# Fitting a nanobody to a UPF0235 protein

How does a binder grip a surface where greasy side chains lie among charges and exposed backbone? It must cover the nonpolar patches without leaving polar groups unpartnered. That is the problem posed by this largely loop-built site on UPF0235 protein H3C57_05075, from Gammaproteobacteria. All structures and binding effects here are computed rather than measured, and may be mistaken.

Target: MAARPELLCGRWENDCLVLPVRVRARTRRLELGAPRAGRLQLSLTAPPLDGRANAQAQELLADHFGVNASRISLVQGASSRDKLFRIDAPSRLPPQLLQA

Starting nanobody: QVQLVETGGGLVQAGGSLRLSCAASGRTDSIYLMAWFRQAPGTEREFVALILRSGSTAYADSVKGRFVISRDNDKNMAYLQMNSLKSEDTAIYYCGADLPGRSGYVSLREDDYYWGQGTQVTVSS

Co-folded model of the target and the binder:
């Protein structure tokens, strides 16, 4: 039922948005950046220790896509800077995914 | 507040064309997304087409190649040109606009939209 504008990266699988990201840990600011090379850029303040950066990425995505973090799953890349997340039924899309 | 008024509906023979218009008024400078949805009797409201302030568009598969959405940002108008109409296009067509919120975000929840009253399109065989 939802209106689905063209995305600069990511794809829909039914009601889920499958979103490739690139993570940078230990940055000064928690920030969602523009896509590069087909990956949405995430700047995280958390260290790249197992679970901490991934949890912060989920919270950042939850804020921007308007869902509870529990509706975001890490599909690939638990130990990699290149990660694939699945966002179940996002309520909104951030401008970083939309053509200007 | 934003108000939306659809016009241009009517009765048309299959294979024909209609052009729908949606006039937005009120606090329209925050409208980023305008869209057309439709609802036939006994069905759920379904997405037809959308257009962003930038001019970027998207269409439901069922109307691709037949319908064209456009907008005039200066007049706060959205248009739906419907060509090669089929009987299954018969529905009430609703104009929707994204509810003002976080700048540049697009809502994916229809509860967040302002909606018009709808205009009937009937396609006879």
């Amino acid at each position: 039922m939802a209106a689905r504008p063209e995305l600069l990266c990511g794809r829909w699988e039914n009601d889920c948005l499958v979103l490739p990201v690139r993570v940078r840990a230990r940055t000064r600011r928690l920030e969602l950046g523009a896509p590069r090379a087909g990956r949405l850029q995430l700047s995280l303040t958390a260290p790249p220790l197992d679970g901490r950066a991934n949890a912060q990425a989920q919270e950042l995505l939850a804020d921007h896509f308007g869902v509870n973090a529990s509706r975001i799953s890490l599909v690939q890349g638990a130990s990699s800077r290149d990660k694939l997340f699945r966002i179940d039924a996002p309520s909104r899309l951030p401008p970083q995914l939309l053509q200007a | 507040q934003v108000q939306l008024v659809e016009t241009g509906g009517g009765l048309v023979q299959a294979g024909g064309s209609l052009r729908l218009s949606c006039a937005a008024s009120g606090r329209t400078d925050s409208i980023y997304l305008m869209a057309w949805f439709r609802q036939a009797p006994g069905t759920e409201r379904e997405f037809v087409a959308l257009i962003l302030r930038s001019g970027s568009t998207a269409y439901a598969d069922s109307v691709k190649g037949r319908f064209v959405i456009s907008r005039d940002n200066d007049k706060n108008m959205a248009y739906l040109q419907m060509n090669s109409l089929k009987s299954e296009d018969t529905a009430i067509y609703y104009c929707g606009a994204d509810l003002p919120g976080r700048s540049g975000y697009v809502s994916l929840r229809e509860d967040d939209y302002y909606w018009g009253q709808g205009t009937q399109v009937t396609v006879s065989s």

Numbering runs sequentially along each chain, not by an antibody scheme. Mutations are always in the binder and are made on the template, the best design so far.

## CDR2 and the CDR3 loop

Q: Ala58 grazes target Arg4, Pro5 and Glu6, and Ser107 grazes target Ser91 and Arg92. Do Ala58→Tyr and Ser107→Trp improve binding?

A: No, predicted binding is far worse. No reliable pose emerges, perhaps because one or both rings lack room.

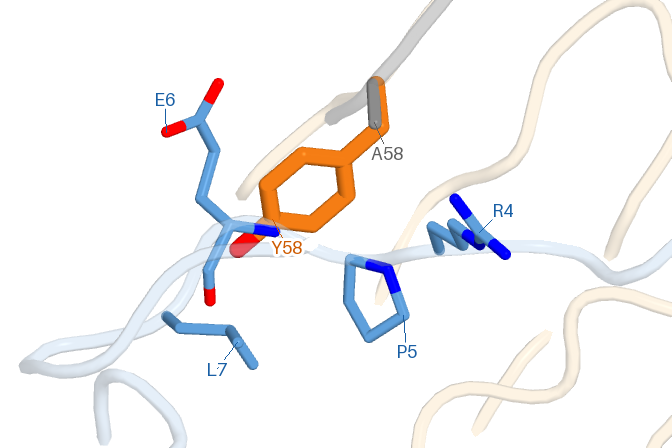
Ala58→Tyr laid onto the earlier pose near target Arg4, Pro5 and Glu6, with the old side chain gray, the new orange and the target blue. Here and below, any dashes link polar atoms that lie close in one sampled model; the text follows the consensus of the predictions, so the two can differ.

Q: Ser107 skims target Ser91 and Arg92, and Glu110 skims target Met1. What is the verdict on Ser107→Asn with Glu110→Ile?

A: Favorable: predicted binding is stronger, and this becomes the template. Asn107 keeps the same light contacts, while Ile110 brushes target Met1 and Ala3, which may prefer a nonpolar neighbor. Elsewhere, binder Phe47 replaces Leu50 against target Pro5, and binder Lys64 forms a salt bridge with target Glu6, although binder Asp61 also nears that acid.

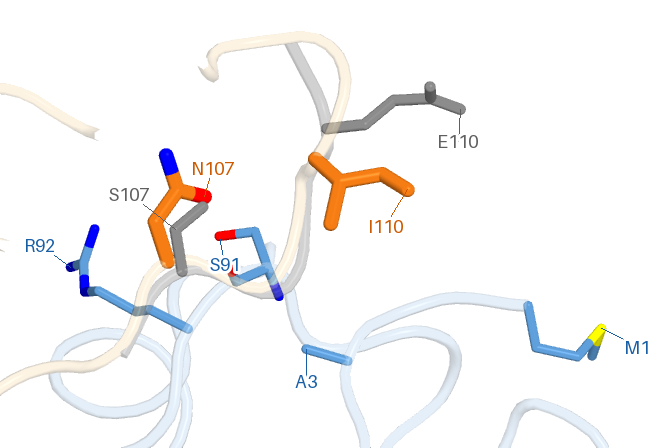
Ser107→Asn and Glu110→Ile with target Met1, Ala3, Ser91 and Arg92.

Q: Arg102 makes a salt bridge and a hydrogen bond with target Asp63, near the like charge of target Arg92. Asn107 brushes target Ser91 and Arg92. Is it true that Arg102→Leu with Asn107→Thr impairs recognition?

A: True, predicted recognition suffers badly. No dependable pose is found, and losing the salt bridge is a plausible cause.

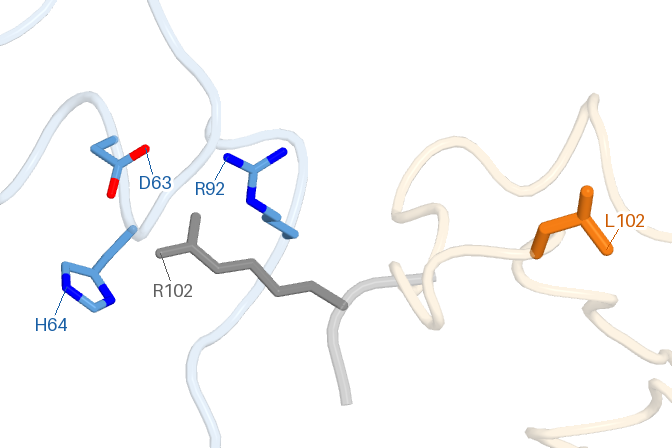
Arg102→Leu laid onto the earlier pose near target Asp63, His64 and Arg92.

## Along CDR3

Q: Gly104 grazes target Leu93 to Pro95 and Leu98. Leu108 nestles against target Ala3, Trp12 and Pro90 to Leu93, with a backbone hydrogen bond to Ser91. Would Gly104→Asp with Leu108→Phe change binding?

A: Yes, it is predicted to weaken. In a different pose, Asp104 has no lasting contact and Phe108 meets target Pro5, Trp12, Arg92 and Leu93 without the backbone bond. The ring may fit leucine's place poorly.

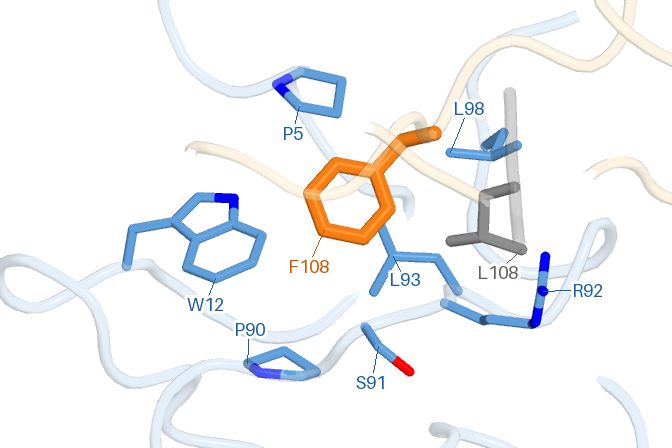
Leu108→Phe with target Pro5, Trp12, Arg92 and Leu93, the old binder laid onto the new pose.

Q: Starting from those same template contacts, do Gly104→Trp and Leu108→Arg improve binding?

A: No, modelled binding falls sharply. The binder shifts, with Trp104 against target Trp12 and Leu93, and Arg108 just reaching target Leu98. A charge probably suits leucine's greasy niche badly.

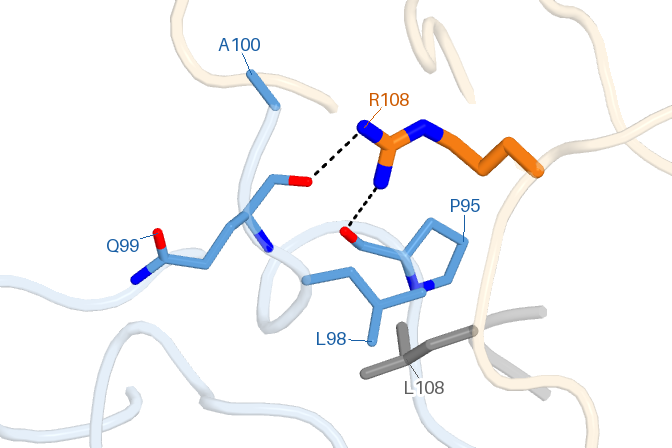
Leu108→Arg with target Pro95 and Leu98, the old binder laid onto the new pose.

Q: Val106 pairs its backbone with target Leu93 and leans on target Leu98, while Asn107 skims target Ser91 and Arg92. What is the verdict on Val106→Trp with Asn107→Ile?

A: Unfavorable: predicted binding is much weaker. The pose changes, putting Trp106 on target Arg92 and Ile107 on target Pro95 and Leu98. Extra bulk may keep the backbones apart.

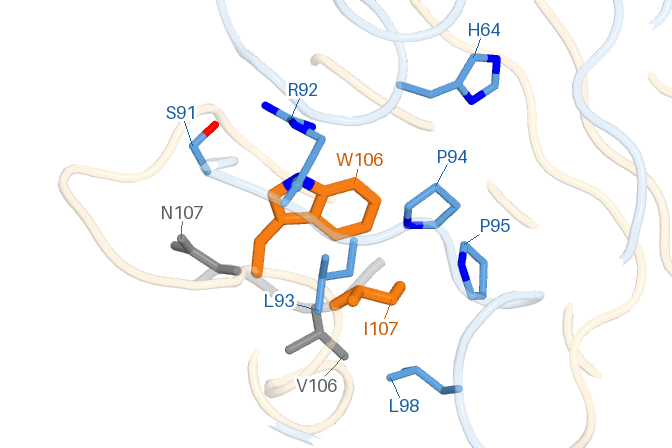
Val106→Trp and Asn107→Ile with target Arg92, Leu93, Pro95 and Leu98.

Q: Pro100 has no regular partner, and Ile110 brushes target Met1 and Ala3. Is it true that Pro100→Ala with Ile110→Glu impairs recognition?

A: True, computed recognition declines. Glu110 grazes only target Met1, binder Phe37 leaves target Ala3, and binder Lys64 loses a hydrogen bond to target Gln99. This again suggests a nonpolar preference at 110, although removing proline could also loosen the loop.

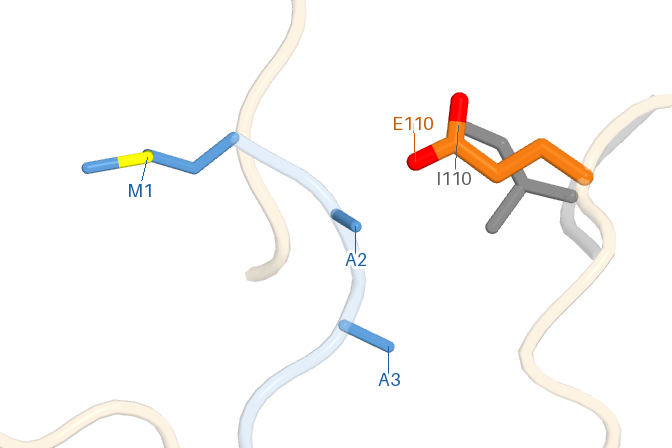
Ile110→Glu with target Met1, Ala2 and Ala3.

Q: Val106 and Leu108 pair their backbones with target Leu93 and Ser91, respectively. Would Val106→Leu with Leu108→Tyr change binding?

A: Yes, it is expected to be far weaker. No trustworthy pose results, perhaps because larger side chains crowd this close pairing.

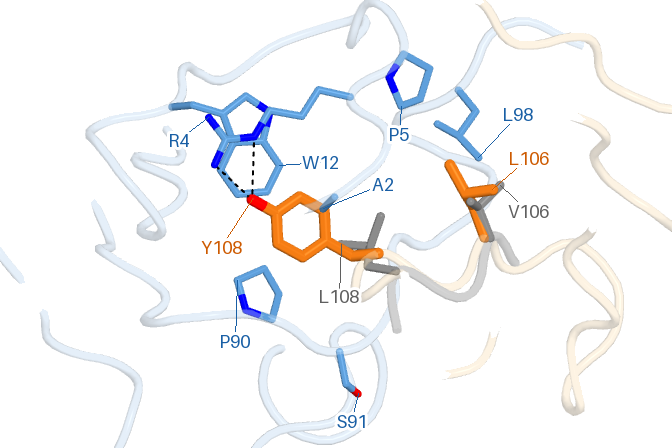
Val106→Leu and Leu108→Tyr with target Pro5, Trp12, Ser91 and Leu98.

## CDR3 and its neighboring loops

Q: Tyr105 lies against target His64 and Arg92 to Pro95, hydrogen bonding to the histidine. Asp111 has no lasting contact. Do Tyr105→Phe and Asp111→Glu improve binding?

A: Yes, predicted binding rises, giving a new template. Phe105 rests on target His64, Arg92 and Pro94, so the hydroxyl appears dispensable, and Glu111 stays unengaged. Some contacts lapse elsewhere, but CDR2 may more than compensate: its Leu52 and Ser56 meet target Leu98, and its Thr57 pairs backbones with target Gln99.

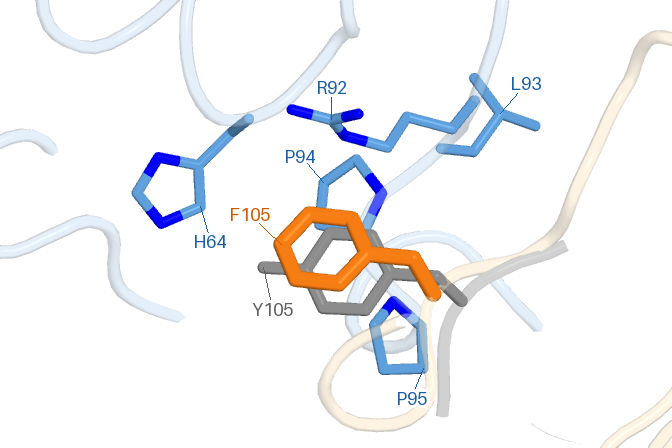
Tyr105→Phe with target His64, Arg92 and Pro94.

Q: Thr57 holds that backbone bond, and Leu108 sits against target Ala3 and Pro90 to Leu93. What is the verdict on Thr57→Asn with Leu108→Glu?

A: Unfavorable: modelled binding drops steeply. In an altered pose, Asn57 hydrogen bonds to target Arg29, while Glu108 touches target Pro5 and Leu93 and forms a salt bridge with Arg4. These gains probably cannot repay the two lost backbone pairings.

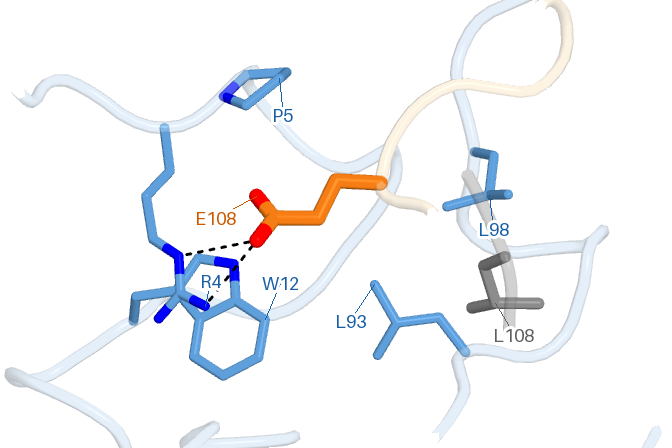
Leu108→Glu with target Arg4, Pro5 and Leu93, the old binder laid onto the new pose.

Q: Tyr59 pairs backbones with target Glu6, and Phe105 covers target His64, Arg92 and Pro94. Is it true that Tyr59→Trp with Phe105→Leu impairs recognition?

A: Not true; predicted recognition holds steady, and the template stays. Trp59 keeps the bond and reaches target Gln99, while Leu105 adds target Leu93. Position 105 apparently needs no ring.

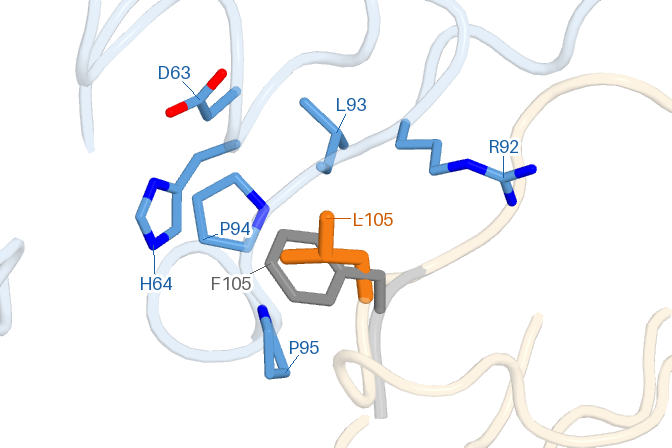
Phe105→Leu with target His64, Arg92, Leu93 and Pro94.

Q: Thr57 pairs with target Gln99, and Gly104 grazes target Pro95. Would Thr57→Ser with Gly104→Arg change binding?

A: No, predicted binding is essentially the same, so the template stands. Both contacts persist, probably because the backbone bond needs no methyl group and Arg104 remains at the rim.

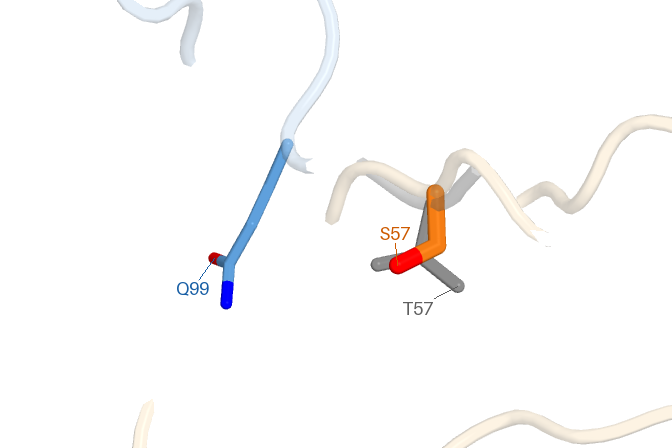
Thr57→Ser with target Gln99.

Q: Phe105 covers target His64, Arg92 and Pro94, and Leu108 pairs with target Ser91. Do Phe105→Ile and Leu108→Tyr improve binding?

A: No, computed binding is far poorer. The binder moves, setting Ile105 against target Trp12, Pro90, Ser91 and Leu93, and Tyr108 against target Arg92, Leu93 and Leu98. Again, a ring seems ill suited to 108.

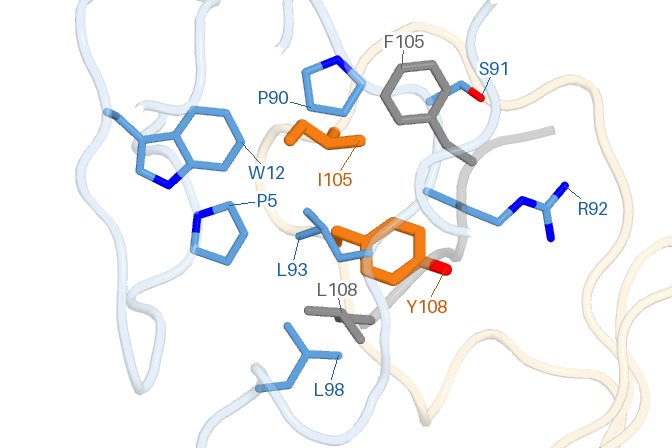
Phe105→Ile and Leu108→Tyr with target Trp12, Leu93 and Leu98, the old binder laid onto the new pose.

Q: Asn107 skims target Ser91 and Arg92, and Arg109 leans on that serine. What is the verdict on Asn107→Asp with Arg109→Met?

A: Unfavorable: predicted binding weakens. Both residues still reach target Ser91, but binder Val106 loses its packing against target Leu93. These small shifts do not clearly explain the decline.

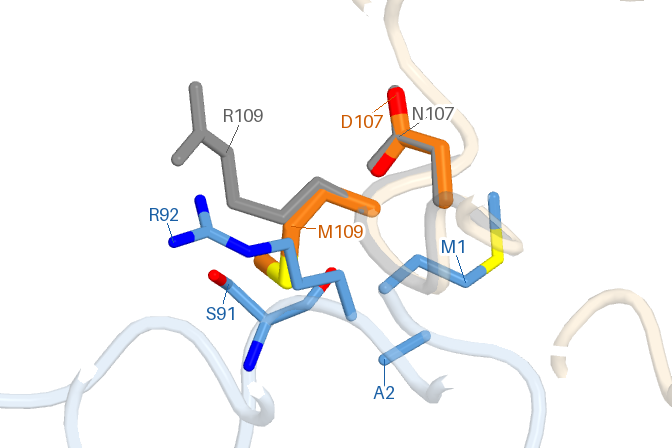
Asn107→Asp and Arg109→Met with target Ser91 and Arg92.

Q: Asp29, in CDR1, has no regular partner, and Phe105 covers target His64, Arg92 and Pro94. Is it true that Asp29→Ser with Phe105→Leu impairs recognition?

A: Not true; predicted recognition improves, and this becomes the template. Leu105 adds target Leu93, binder Val106 gains target Pro95, and Ser29 stays unengaged. Leu105 made these same contacts alongside Trp59 without a gain, so they alone cannot explain the result.

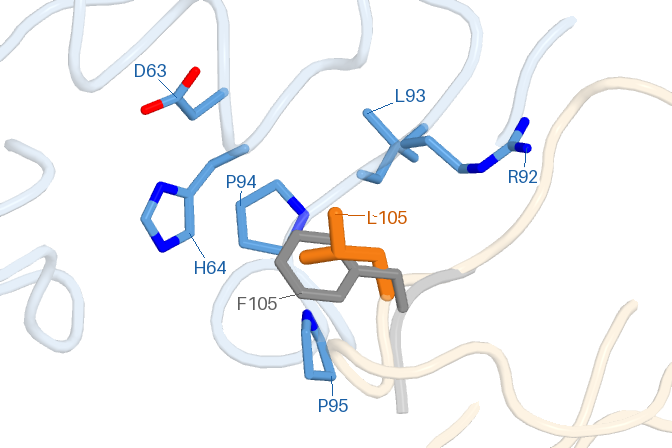
Phe105→Leu with target His64 and Arg92 to Pro95.

Q: Tyr32 grazes target Pro95, and Ser56 rests on target Leu98. Would Tyr32→Ile with Ser56→Tyr change binding?

A: Yes, it is predicted to weaken greatly. Ile32 has no lasting contact, and Tyr56 meets target Pro95 and Gln99 instead of Leu98. The ring may be too large there, or losing Tyr32 may unsettle the loops.

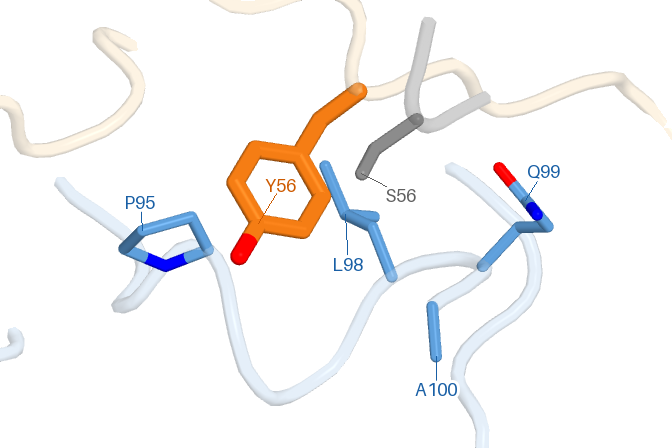
Ser56→Tyr with target Pro95, Leu98 and Gln99.

## The whole interface

The best design carries Asp29→Ser, Tyr105→Leu, Ser107→Asn, Glu110→Ile and Asp111→Glu. Its interface is confidently modelled, and its predicted binding is far better than at the start.

Final nanobody: QVQLVETGGGLVQAGGSLRLSCAASGRTSSIYLMAWFRQAPGTEREFVALILRSGSTAYADSVKGRFVISRDNDKNMAYLQMNSLKSEDTAIYYCGADLPGRSGLVNLRIEDYYWGQGTQVTVSS

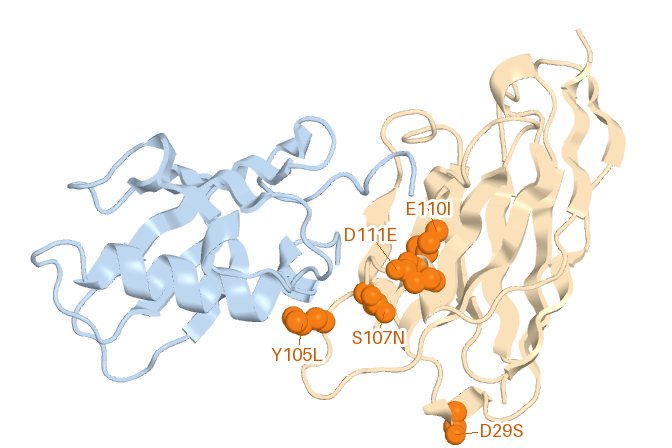
The final complex, with the target pale blue, the binder pale orange and the changed side chains as orange spheres.

The predictions favor a CDR3 whose Val106 and Leu108 pair backbones with target Leu93 and Ser91, with leucine or phenylalanine at 105 against target His64 and Pro94, and a nonpolar residue at 110 beside target Met1. In CDR2, they favor Leu52 and a small Ser56 against target Leu98, plus backbone bonds from 57 and 59, where similar side chains are tolerated. Framework Phe47 and Lys64 hold the target's N-terminal stretch through packing and a salt bridge.

Because every mutation comes paired, the warnings are inferences. Replacing binder Arg102 looks risky, although it is absent from the final contacts. Above all, the predictions disfavor added bulk at binder positions 56, 58, 106 and 107, and rings or charges in place of Leu108.